Scientist: The target is UPF0102 protein E6H00_06215, from the Terrabacteria group: MPPGPARGAVGRHTSGHPASEGAPARRQRLGRLGEEAAVAVLRSRGYRILERNVRLRRGEVDVIAEEHGNLVFVEVKARRSEVYGTPAEAVGPRKQRALAALAAAYCSRRGLGERACRFDVVEVRLDRGGRPIRVDVLRDAFRP

The starting nanobody, numbered sequentially along its chain, is: EVQLVESGGGLVQAGGSLRLSCVASGITFSDSATAWYRQPPGNERDWVATIFVDLTYYADSVKGRFTVSRDNAKNTLYLQMNSLEPEDTATYYCWDHQNDIWGQGTLVTVSS

Structure prediction before any mutation:
């Protein structure tokens, strides 16, 4: 819901939202905007960002980070403010297994098998102009 | 008990600068967005700038001239306005998304 008197002004979409953009390109842009917001919040909470947009074998992860000695694999879910849902319930069993397999492969390739691993989910709510209005971090969102 | 109070408005000549402040009480600024809006005389409220953590966003009309910042220790949102133009004349409002509250506004008048 836009703020009352500013409803028209907020809906002007003055940056980063071209009218001719197709649905796949729009999803990619929303994903990038959401990831930037997620990374900003994670850094402010003491996470150290190791890698972004990692693609291994049959899976991909949005962010790999470190927090207090834990290796953290982060799935970022960006959505507009009108969409509601909990981050943990939005990551289905197939995606959870893919992330677990990716985490195992990543750790094996880097000799990190002794490190504690954790899976976090970050939900980013964006306004109509693509600006972040809220980020929710669900630590330890699932255990494969 | 939650309040946002803007200050720093006034009369300034074109080309001049002003720094607006918005002090929050009853809340602490958080990981949600805080923003500046403005309402020119006789017009609707327009978005100006948003700050979210260390990310900043600007309306095209103010890019390069205005800077939004936040000092969490002072619980204060700022808008530094440089190279002011008569079209920047408006009442400027601070908004906090988490609490969905607005300040009372501070008037900026830019004379030619």
């Amino acid at each position: 819901m836009p703020p009352g008197p500013a409803r028209g002004a907020v809906g002007r979409h003055t940056s980063g939202h071209p009218a001719s953009e197709g649905a796949p390109a729009r999803r990619q842009r929303l994903g990038r905007l959401g990831e930037e917001a997620a990374v900003a919040v994670l850094r402010s909470r003491g996470y150290r960002i190791l890698e972004r947009n990692v693609r291994l074998r049959r899976g991909e992860v949005d962010v790999i980070a470190e927090e207090h000695g834990n290796l953290v694999f982060v799935e970022v879910k960006a959505r507009r403010s009108e969409v509601y849902g909990t981050p943990a319930e939005a990551v289905g069993p197939r995606k959870q297994r893919a992330l677990a397999a990716l985490a195992a492969a990543y750790c094996s390739r880097r000799g990190l098998g002794e490190r504690a691993c954790r899976f976090d989910v970050v939900e980013v709510r964006l306004d109509r102009g693509g600006r972040p209005i809220r980020v929710d971090v669900l630590r330890d969102a699932f255990r494969p | 008990e939650v309040q946002l109070v803007e200050s720093g408005g006034g009369l300034v000549q074109a080309g001049g600068s002003l720094r607006l402040s918005c002090v929050a009480s009853g809340i602490t600024f958080s990981d949600s967005a805080t923003a500046w809006y403005r309402q020119p005389p006789g017009n609707e409220r327009d978005w100006v700038a948003t700050i979210f953590v260390d990310l900043t966003y600007y309306a095209d009309s103010v890019k390069g001239r205005f800077t939004v910042s936040r000092d969490n220790a002072k619980n204060t949102l700022y808008l530094q306005m440089n190279s002011l133009e008569p079209e920047d004349t408006a009442t400027y409002y601070c908004w906090d998304h988490q609490n969905d509250i607005w300040g009372q506004g501070t008037l900026v008048t830019v004379s030619s």

Colleague: All structures and binding effects here are computed predictions, not measurements.

Scientist: How does A33K+Y57W affect the favourability of binding?

Colleague: It is predicted to fall sharply. In the baseline, our starting nanobody, A33 in CDR1 grazes target P132 and I133, while Y57 in CDR2 rests against target R131 and P132. Both side chains grow, which may crowd this stretch, but the mutant has no reliable pose to check.

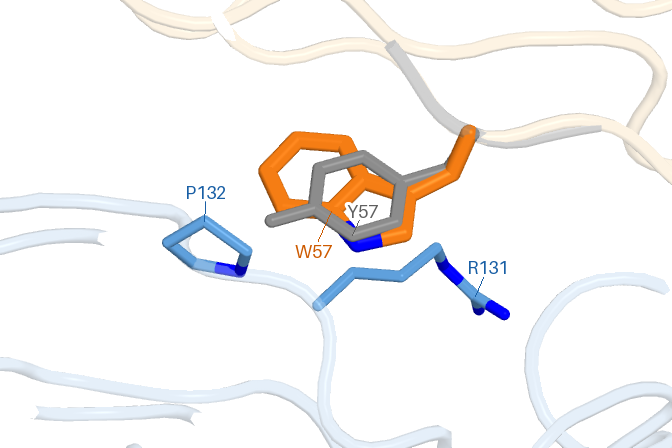
Y57W is overlaid on the baseline pose near target R131 and P132, with the old side chain gray, the new one orange and target residues blue. Throughout, dashed lines are the polar contacts of just the one model drawn; the text follows the consensus of the predictions, so the two can differ.

Scientist: What happens to binding if we go with D31A+F52P?

Colleague: Predicted binding gets much weaker, with no dependable placement. D31 in CDR1 has no lasting contact, whereas F52 in CDR2 lies against target V41, P132 and V135. Proline would remove that broad hydrophobic surface and constrain the backbone, making it the likelier culprit.

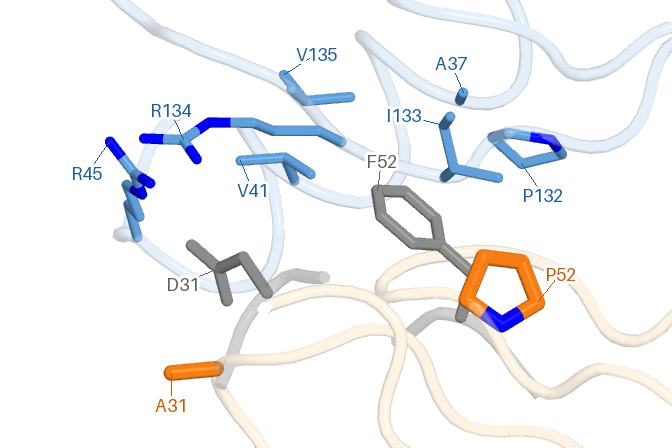
F52P and D31A are overlaid on the baseline pose, with target residues including V41, R45, P132 and V135.

Scientist: Does A33E+Y58N undermine what the baseline already does well?

Colleague: Yes, severely, by prediction, and the binding mode becomes uncertain. Y58 in CDR2 has no regular partner on the target. Glutamate at 33 may be too long and charged to sit beside nonpolar target P132 and I133, though the two effects can't be separated.

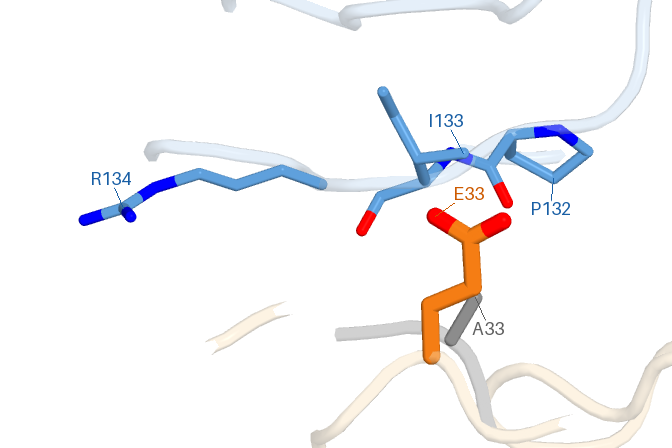
A33E is overlaid on the baseline pose beside target P132, I133 and R134.

Scientist: By your best estimate, does S32P+F52W strengthen, weaken or preserve binding?

Colleague: It weakens it greatly, by this estimate, and no convincing complex emerges. S32 makes no steady contact, but proline could distort CDR1. Tryptophan stays aromatic, yet may not fit where F52 meets target V41, P132 and V135.

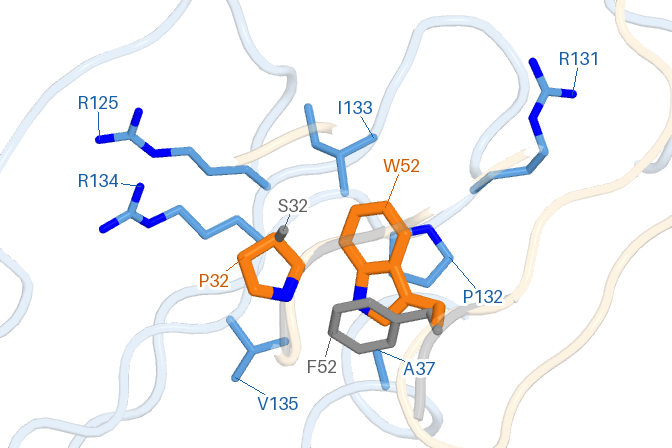
F52W and S32P are overlaid on the baseline pose, with target residues including A37, P132, I133 and V135.

Scientist: How is binding affected by L55K+Y57L?

Colleague: Its predicted favourability drops steeply. L55 in CDR2 lies on target helix residues A37 and A40, whose methyl groups offer little to a charged lysine. Leucine at 57 gives up the flat ring against target R131 and P132. Either could matter, and the new contacts are unresolved.

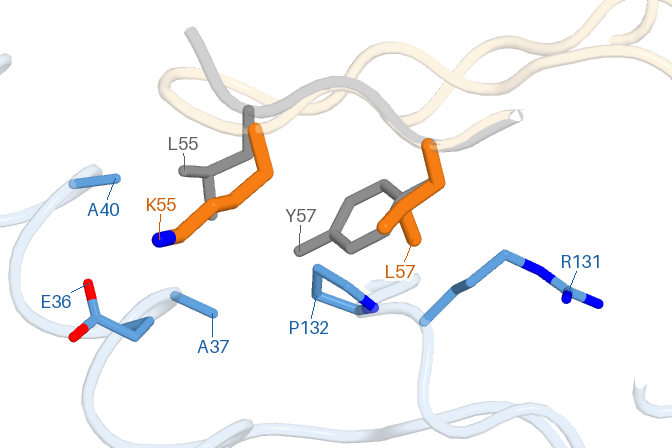
L55K and Y57L are overlaid on the baseline pose near target E36, A37, A40, R131 and P132.

Scientist: And if we go with T50I+Y57F?

Colleague: Binding is expected to get far weaker, without a trustworthy pose. T50 in CDR2 only brushes target R131, which Y57 also touches. Both mutations remove a hydroxyl, perhaps leaving that arginine's surroundings too nonpolar. Neither baseline residue shows a hydrogen bond to it, however, so the contacts leave this largely unexplained.

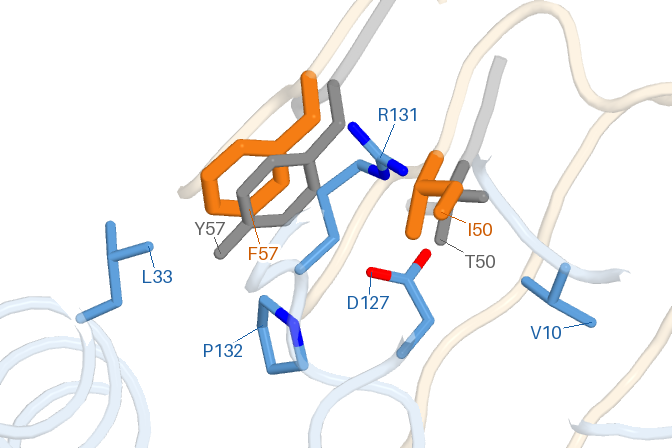
Y57F and T50I are shown with target residues including D127, R131 and P132.

Scientist: Does A33S undermine the baseline's hold on the target?

Colleague: No, it builds on it, with plainly better predicted binding. Where alanine only grazes the target, serine hydrogen-bonds to the backbone of P132 and packs against I133. Its hydroxyl can reach the proline's carbonyl while adding little bulk, which probably explains the gain. This mutant becomes the baseline.

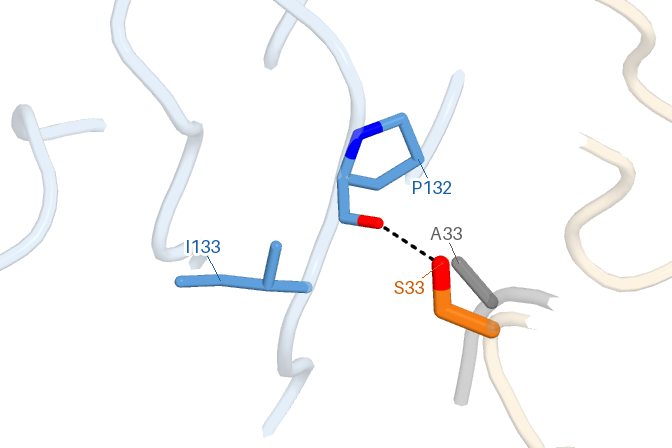
A33S is shown beside target P132 and I133.

Scientist: Would you estimate that L55Y strengthens, weakens or preserves binding?

Colleague: It weakens it substantially, by this estimate. In the current baseline, L55 sits against target E36, A37 and A40, while the tyrosine mutant can't be placed with confidence. I infer that this helix surface suits a compact aliphatic side chain better than a long, rigid ring.

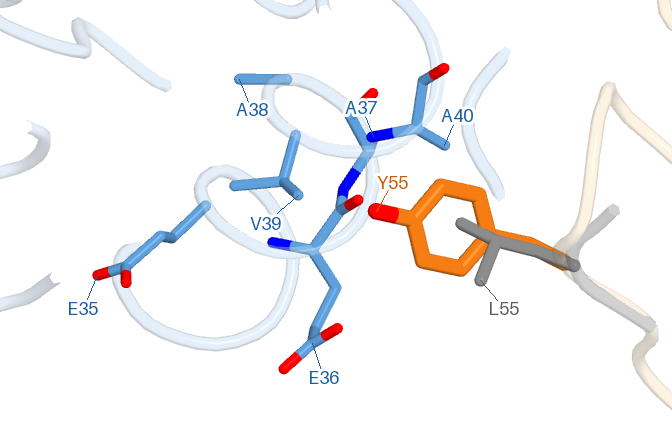
L55Y is overlaid on the baseline pose beside the target helix from E35 to A40.

Scientist: What does F52M+Y58N do to the favourability of binding?

Colleague: It goes a long way down in the prediction, leaving no credible pose. Methionine is hydrophobic, but its flexible chain may not reproduce the ring's fit against target V41, P132 and V135. Y58N could also contribute despite that position's lack of steady contacts, as both mutants carrying it fare poorly.

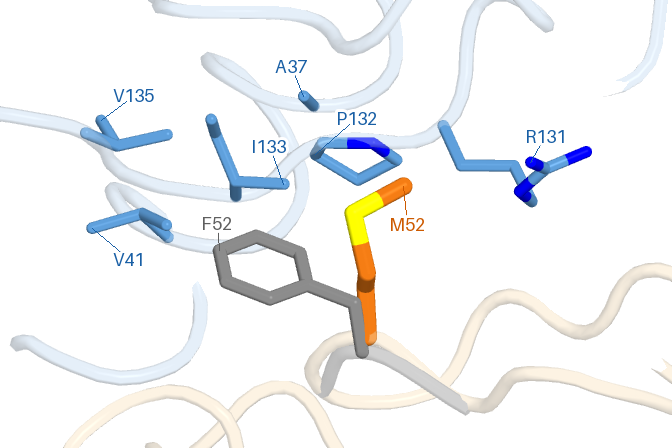
F52M is overlaid on the baseline pose, with target residues including A37, V41, P132 and V135.

Scientist: What happens with D54G+H97D?

Colleague: Modelled binding gets much weaker, and the nanobody's position is unclear. D54 in CDR2 just skims target A40, and glycine might loosen the loop. H97 in CDR3 leans on target I133, for which a short, charged aspartate is probably a poor partner. Neither mutation is isolated here.

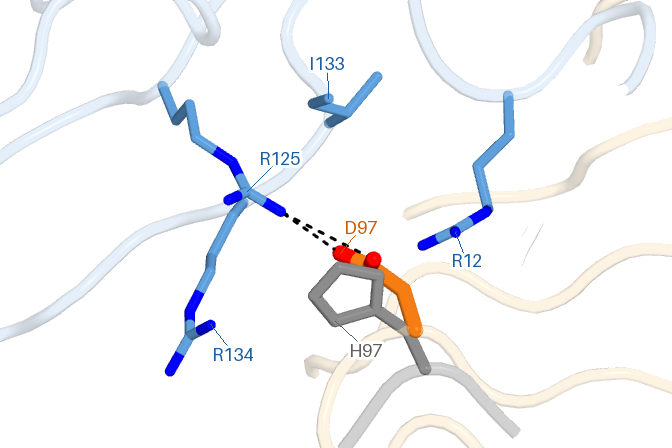
H97D is shown with target R12, R125, I133 and R134.

Scientist: Does S33K undermine what the baseline does well?

Colleague: Yes, heavily, according to the prediction, which finds no reliable arrangement. Lysine removes the hydroxyl that bonds to target P132 and puts a long, charged chain beside target I133. Here it is the only mutation, so taken with the alanine, serine and glutamate results, it suggests that position 33 needs something small.

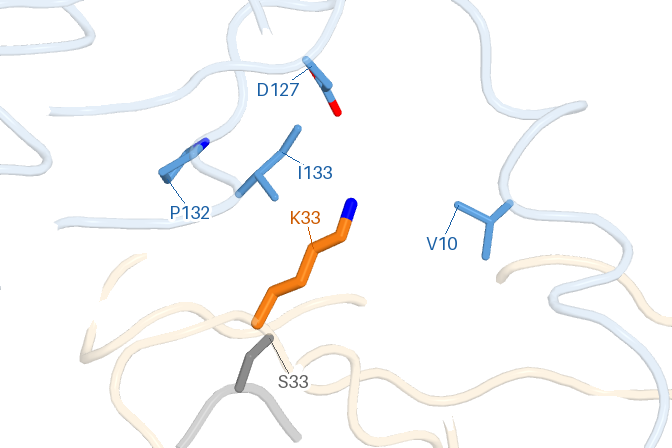
S33K is shown with target V10, D127, P132 and I133.

Scientist: What's your estimate for D54R: stronger, weaker or preserved binding?

Colleague: Plainly weaker, by this estimate. The pose shifts, and aspartate's glancing contact with target A40 gives way to an equally light one between arginine and target R43. Bringing positive charges together may be the cost, although such faint contacts are thin evidence.

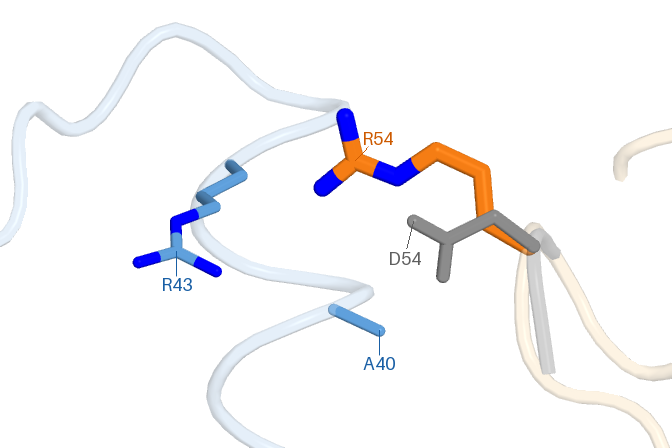
D54R is shown near target A40 and R43.

Scientist: How is the favourability of binding affected by V53Y+W95L?

Colleague: It is predicted to go up clearly. V53 in CDR2 touches target A40, whereas tyrosine, in a shifted pose, lies against V41 and S44 further along that helix. Its ring and hydroxyl plausibly suit this mixed nonpolar and polar patch. In CDR3, W95 rests on target P5, but leucine has no lasting contact. Losing that bulk might allow the shift, so neither mutation gets sole credit. Both join S33 in the new baseline.

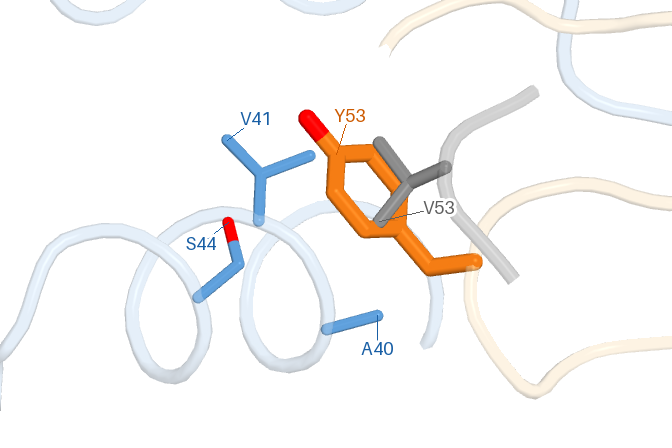
V53Y is shown beside target A40, V41 and S44.

Scientist: What happens to binding if we go with F52L+D100A?

Colleague: It is predicted to get far weaker. F52 now touches target A37, V41, P132 and V135, and leucine keeps only V41 and P132. Nanobody T50 also loses its packing on target R131, and a new salt bridge from nanobody D31 to target R45 doesn't compensate. Position 100 in CDR3 has no steady contact before or after, so I suspect the missing ring.

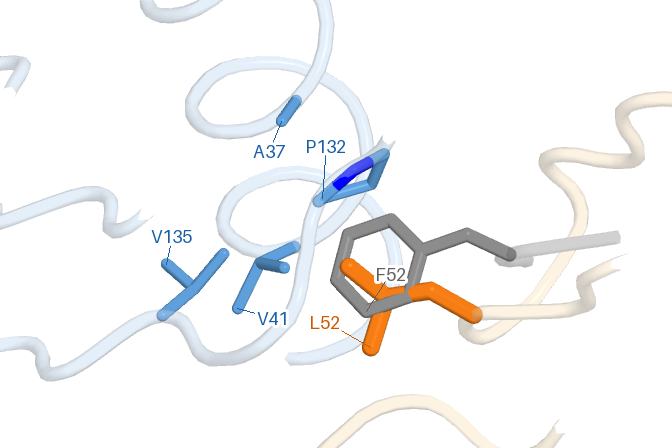
F52L is shown with target A37, V41, P132 and V135.

Scientist: Does L55W undermine the baseline's fit to the target?

Colleague: Yes, predicted binding suffers greatly, and no pose is convincing. L55 nestles against target E36 and A40. Like tyrosine, tryptophan is probably too bulky for that spot.

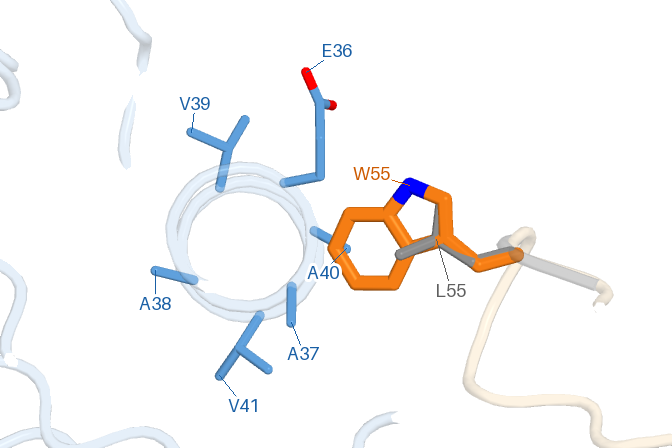
L55W is overlaid on the baseline pose beside the target helix from E36 to V41.

Scientist: Which design is best overall?

Colleague: The one carrying A33S+V53Y+W95L. It is predicted to bind far better than the start, with moderate confidence in its interface. Its sequence is: EVQLVESGGGLVQAGGSLRLSCVASGITFSDSSTAWYRQPPGNERDWVATIFYDLTYYADSVKGRFTVSRDNAKNTLYLQMNSLEPEDTATYYCLDHQNDIWGQGTLVTVSS

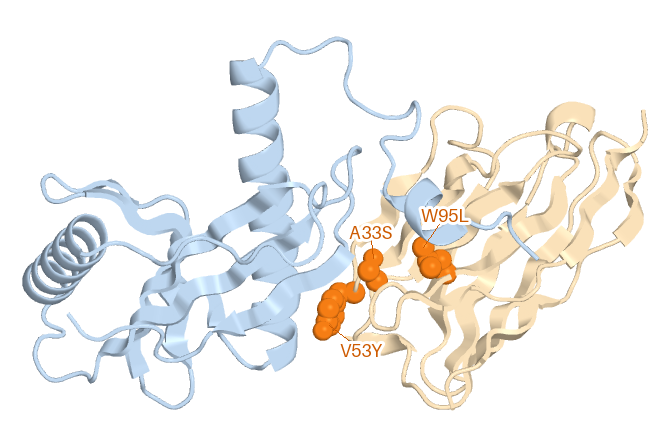
The final complex has the target in pale blue, the nanobody in pale orange and the side chains that differ from the start as orange spheres.

Scientist: So what does this target want from a binder?

Colleague: The predictions favour close packing against its helix from E36 to S44 and its stretch from R131 to V135. Nanobody F52 bridges the two, and every replacement fares poorly, though always alongside another mutation. On the helix, they favour leucine at 55 and tyrosine at 53, the latter seen only together with L95.

Along the other stretch, they favour a small hydrogen-bond donor at 33, serine, for the backbone of target P132. The best design also keeps nanobody W47, T50 and Y57 against target R131 and H97 against target I133, while its framework R45 and Y93 rest on target P2.

They disfavour long, charged side chains at 33, large aromatics at 55 and arginine at 54. On weaker evidence from paired mutations, they also discourage replacing F52, Y57 or H97.